Student: A tryptophan on a helix stands out in this site, with a second tryptophan on a nearby loop. The target is a rhodanese-related sulfurtransferase from Alphaproteobacteria, and the binder is a nanobody.

Target sequence: MDNNDLDWLANWYVRECNNDWEHSYGIKIDTLDNPGWTIEIDLRETSLEGRPFEAKHGEPARDLDEWRELGSWWAAKADGVRFKAACGPTDLSSVIGVFRQWVESQKT

Starting nanobody: QLQLVESGGGLVQAGGSMRLSCAASGSISKSFMGWHRQAPGKQRELVAAIVFEVPLYDDSVKGRFTISRDNTKNTVYLQMNSLKVEDTAVYYCARLFLHPRRYDYWGQGTQVTVSS

Tutor: Those are the target's W67 and W73. Every structure and outcome we discuss is a computed prediction, with no assay behind it. Each round is compared with the best design so far.

Student: Is the binder swap V54I good or bad for binding?

Tutor: Very good, by prediction, so it is carried forward. In CDR2, valine rests against the target's A75, A76, K77 and K84. Isoleucine keeps those contacts and reaches A85, so its extra carbon probably fills this patch of strands better.

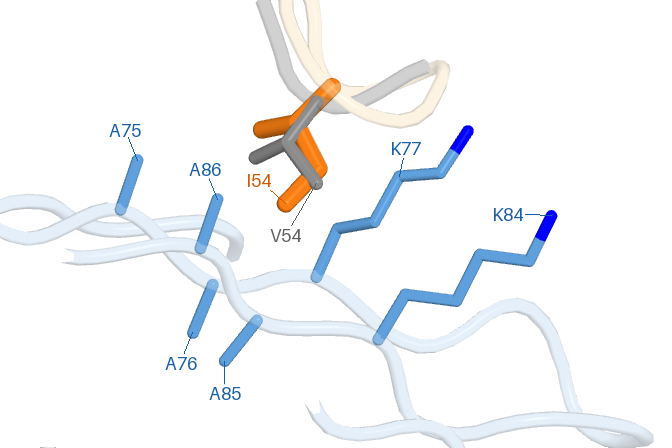
V54I beside target A75, A76, K77, K84 and A85, with the old side chain gray, the new one orange and target residues blue. In every panel, a dashed line is a polar contact in that particular model; the text goes by what most predictions agree on, which may be fewer bonds.

Student: What is the impact of L56F on binding strength?

Tutor: Predicted strength is about the same, so leucine stays. This CDR2 position keeps touching target H57 and exchanges W67 for A75, apparently an even trade of nonpolar contacts.

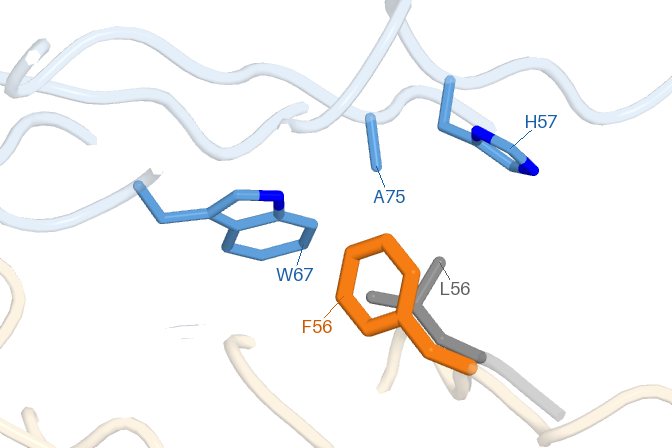
L56F with target H57, W67 and A75.

Student: Does F97I weaken or strengthen binding?

Tutor: Neither; modelled binding is steady, and phenylalanine stays. Both versions of this CDR3 residue lie against target N34 and hydrogen-bond to R68 through their backbone, which suggests the ring is dispensable.

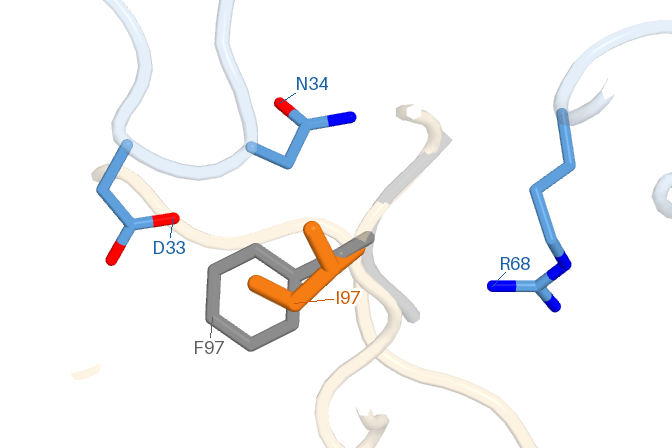
F97I with target D33, N34 and R68.

Student: How does V51Y affect recognition of the target?

Tutor: Predicted recognition suffers badly. The CDR2 valine nestles among target L32, W73 and A86, whereas tyrosine meets W67 and W73. Binder K30 and S31 also lose hydrogen bonds to target D33. The ring is probably too bulky and displaces the binder.

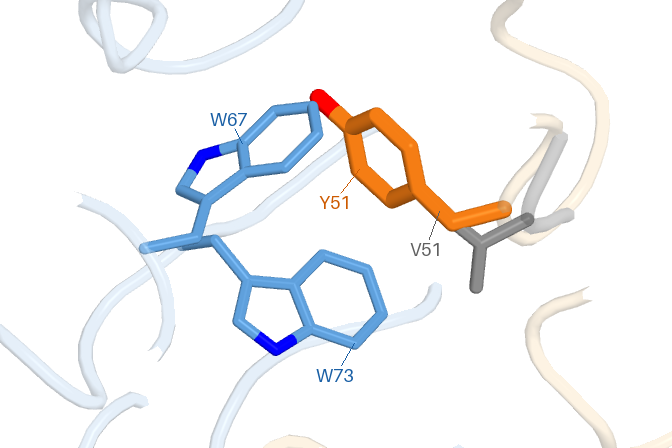
V51Y with target W67 and W73, the old binder overlaid on the new pose.

Student: Does I54E enhance binding?

Tutor: No, it is expected to reduce binding. Glutamate forms a salt bridge with target K77 and contacts R62, but gives up isoleucine's packing along the strands. Charge seems a poor substitute for that nonpolar fit.

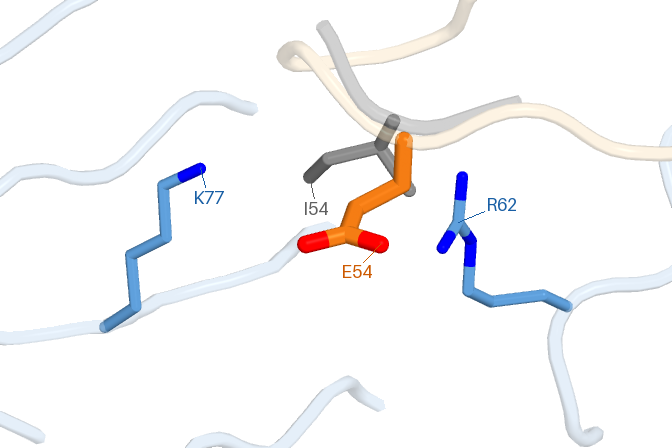
I54E with target R62 and K77, the old binder overlaid on the new pose.

Student: Are S31Y, L56T and D104E together good or bad?

Tutor: Very bad for predicted binding. In CDR1, Y31 replaces serine's hydrogen bond to target D33 with packing against D33 and N34. T56 loses target W67 and only grazes H57, while E104 in CDR3 keeps the salt bridge to R68. Binder R95 also loses its salt bridge to D33. No single swap can be blamed.

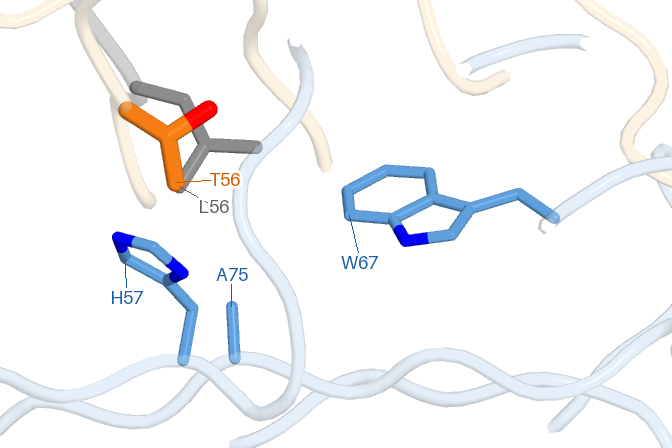
L56T with target H57, W67 and A75.

Student: What does D104K do to binding strength?

Tutor: Computed strength decreases. Aspartate pairs with target R68, while lysine finds no lasting partner. A positive charge is presumably ill suited beside that arginine.

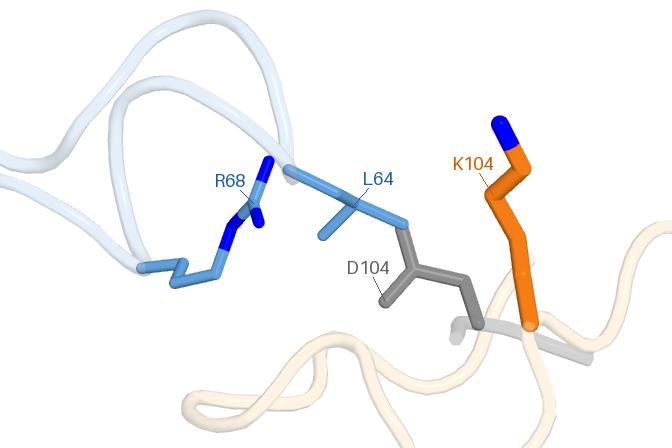
D104K with target L64 and R68.

Student: Does I54M weaken or strengthen binding?

Tutor: It weakens predicted binding. Methionine still reaches target A75, K77, K84 and A85 but loses A76, and binder V51 loses target A86. The patch seems to prefer isoleucine's branched shape to a long, flexible chain.

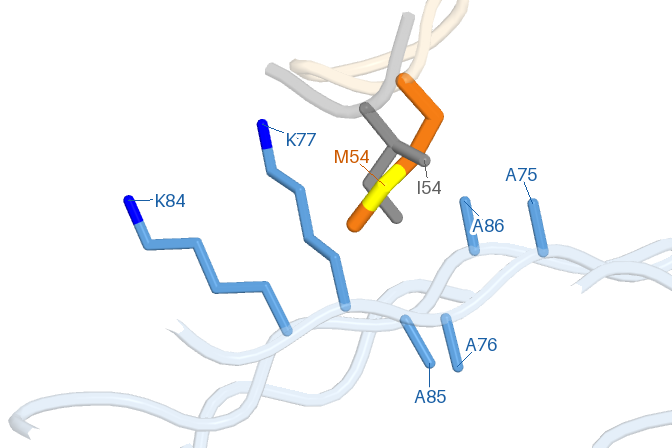
I54M with target A75, A76, K77, K84, A85 and A86.

Student: What is the effect of F97Y on recognition?

Tutor: Modelled recognition looks essentially the same, so the swap is not kept. The packing against target N34 and the backbone bond to R68 persist, and the added hydroxyl gains no partner.

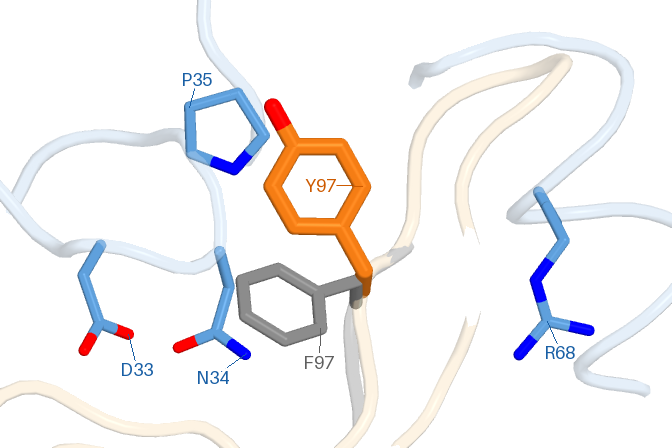
F97Y with target D33, N34, P35 and R68.

Student: Does the F32A variant enhance binding?

Tutor: No, it reduces predicted binding. This CDR1 phenylalanine presses against target N34, W67 and W73, and its backbone bonds to N34. Alanine merely brushes D33 and N34, probably leaving a gap beside the tryptophans.

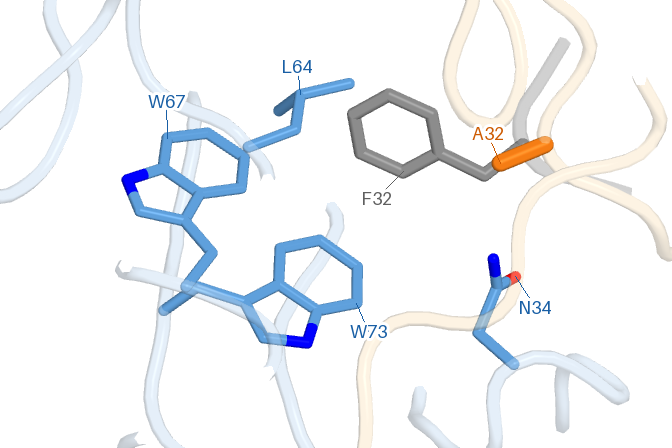
F32A with target N34, L64, W67 and W73.

Student: Is F97H good or bad for binding?

Tutor: Bad, in the prediction. Histidine keeps the contacts with target N34 and R68 and adds a hydrogen bond to the D33 backbone, so its own contacts don't explain the drop. Packing shifts elsewhere, with binder L98 trading target R68 for W67, but the cause is unclear.

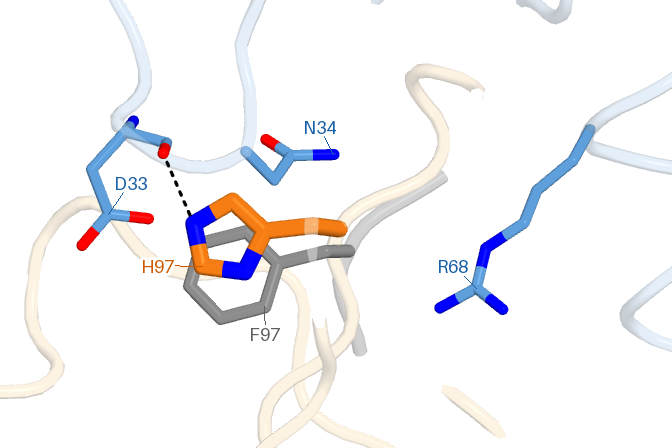
F97H with target D33, N34 and R68.

Student: How does F52Y change binding strength?

Tutor: Predicted strength decreases. Both CDR2 rings lie against target T38 and K84, but tyrosine hydrogen-bonds to E40 where phenylalanine packs against it. That bond may not repay the cost of stripping water from the two polar groups.

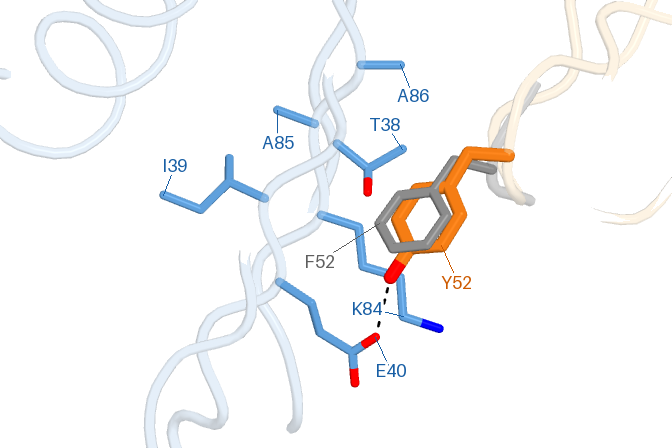
F52Y with target T38, E40 and K84.

Student: Does L96R weaken or strengthen binding?

Tutor: It strengthens modelled binding and joins V54I in the best design so far. The CDR3 leucine only skims target N34 and L64, whereas arginine lies along L64 and forms a salt bridge with D65. That seems to outweigh the nearby positive charge of target R68 and the loss of binder F97's backbone bond to it.

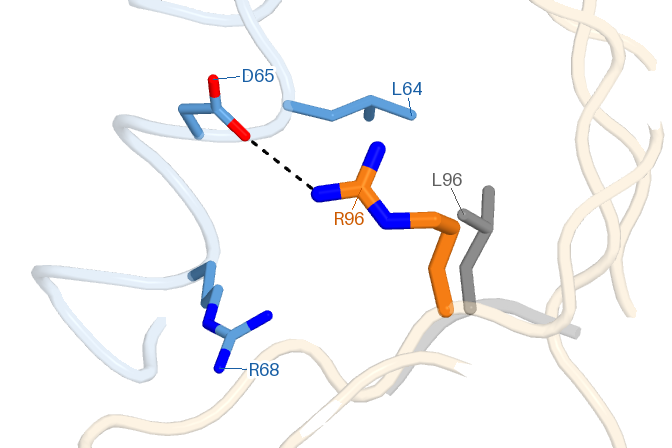
L96R with target L64, D65 and R68.

Student: How do F52H, H99Q and R102Y together affect recognition?

Tutor: Predicted recognition improves, and all three are carried forward. H52 keeps target T38 and K84 but lets go of E40. In CDR3, Q99 retains target P35 and P89 and adds G71, hydrogen-bonding to its backbone. Y102 keeps a backbone bond to target R68 and gains packing against P35. The added loop contacts may help, but no swap can take the credit alone.

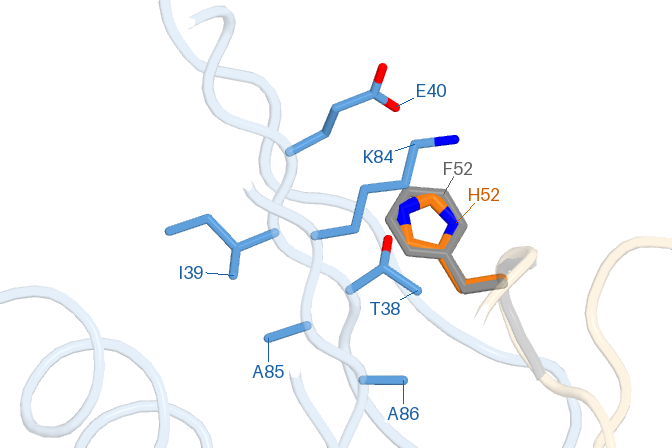
F52H with target T38, E40 and K84.

Student: Does combining R95Q, F97I and R101K enhance binding?

Tutor: No, these CDR3 swaps reduce computed binding. R95 has a salt bridge to target D33 and hydrogen bonds to the D33 backbone and N34, while glutamine hardly reaches D33. I97 loses its hold on target N34, and neither residue at binder position 101 makes a lasting contact. Since F97I alone is neutral in an earlier design, losing R95 is the likeliest cause, though this round doesn't isolate it.

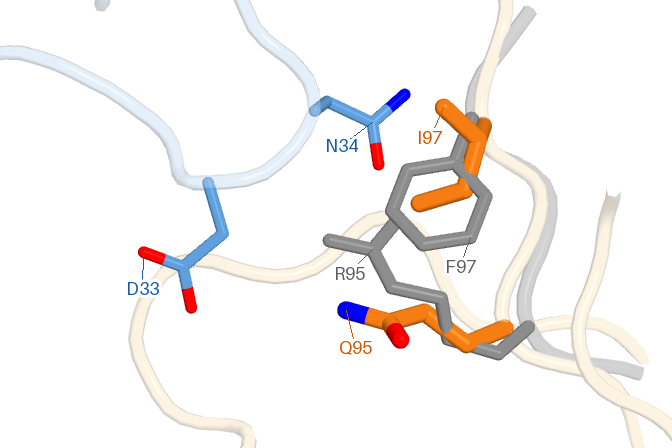
R95Q and F97I with target D33 and N34.

Student: Are R95T, P100N and D104Y together good or bad?

Tutor: Very bad for predicted binding. Within CDR3, T95 keeps a hydrogen bond to target N34 but loses D33. N100 loses proline's backbone bond to target R68, and Y104 trades the R68 salt bridge for a bond to its backbone. Binder R96 also parts from target D65. The lost charge pairs plausibly explain the fall, but the swaps' effects can't be separated.

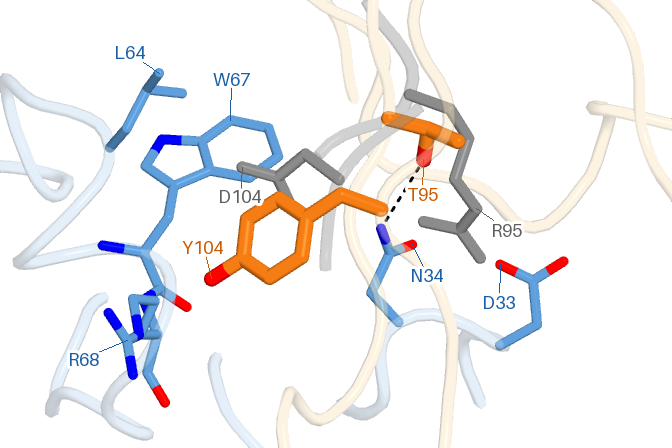
R95T and D104Y with target D33, N34, L64, W67 and R68.

Student: Which design ranks best overall?

Tutor: The one carrying F52H, V54I, L96R, H99Q and R102Y. It ranks far above the start, and its interface is predicted with confidence.

Its sequence: QLQLVESGGGLVQAGGSMRLSCAASGSISKSFMGWHRQAPGKQRELVAAIVHEIPLYDDSVKGRFTISRDNTKNTVYLQMNSLKVEDTAVYYCARRFLQPRYYDYWGQGTQVTVSS

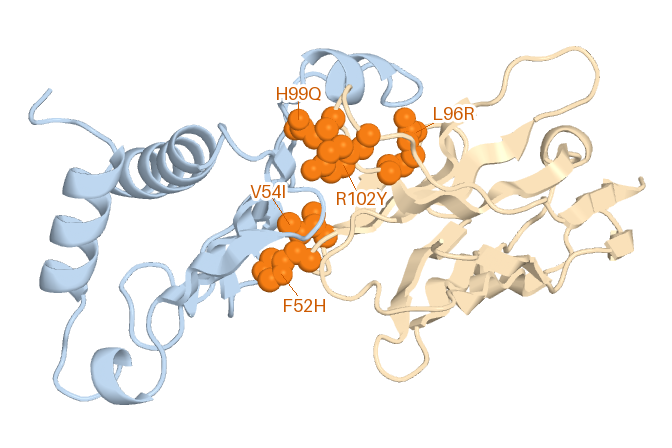
The whole final complex, with the target pale blue, the binder pale orange and side chains that differ from the start as orange spheres.

Student: So what does this target want from a binder?

Tutor: The predictions favor closely fitted nonpolar side chains: isoleucine at binder position 54 against the strands, a small valine at 51, and phenylalanine at 32 against target W67 and W73. They also favor matched charges in CDR3, with binder R95, R96 and D104 facing target D33, D65 and R68 respectively, though the case for R95 rests on combined swaps. Binder H52, Q99 and Y102 are favored as a set.

There is some latitude in the binder, with phenylalanine tolerated at 56 and isoleucine or tyrosine as single swaps at 97. The predictions argue against a bulky ring at 51, glutamate or methionine at 54, alanine at 32 and a positive charge at 104. They also disfavor tyrosine at 52 and histidine at 97, even though each adds a hydrogen bond.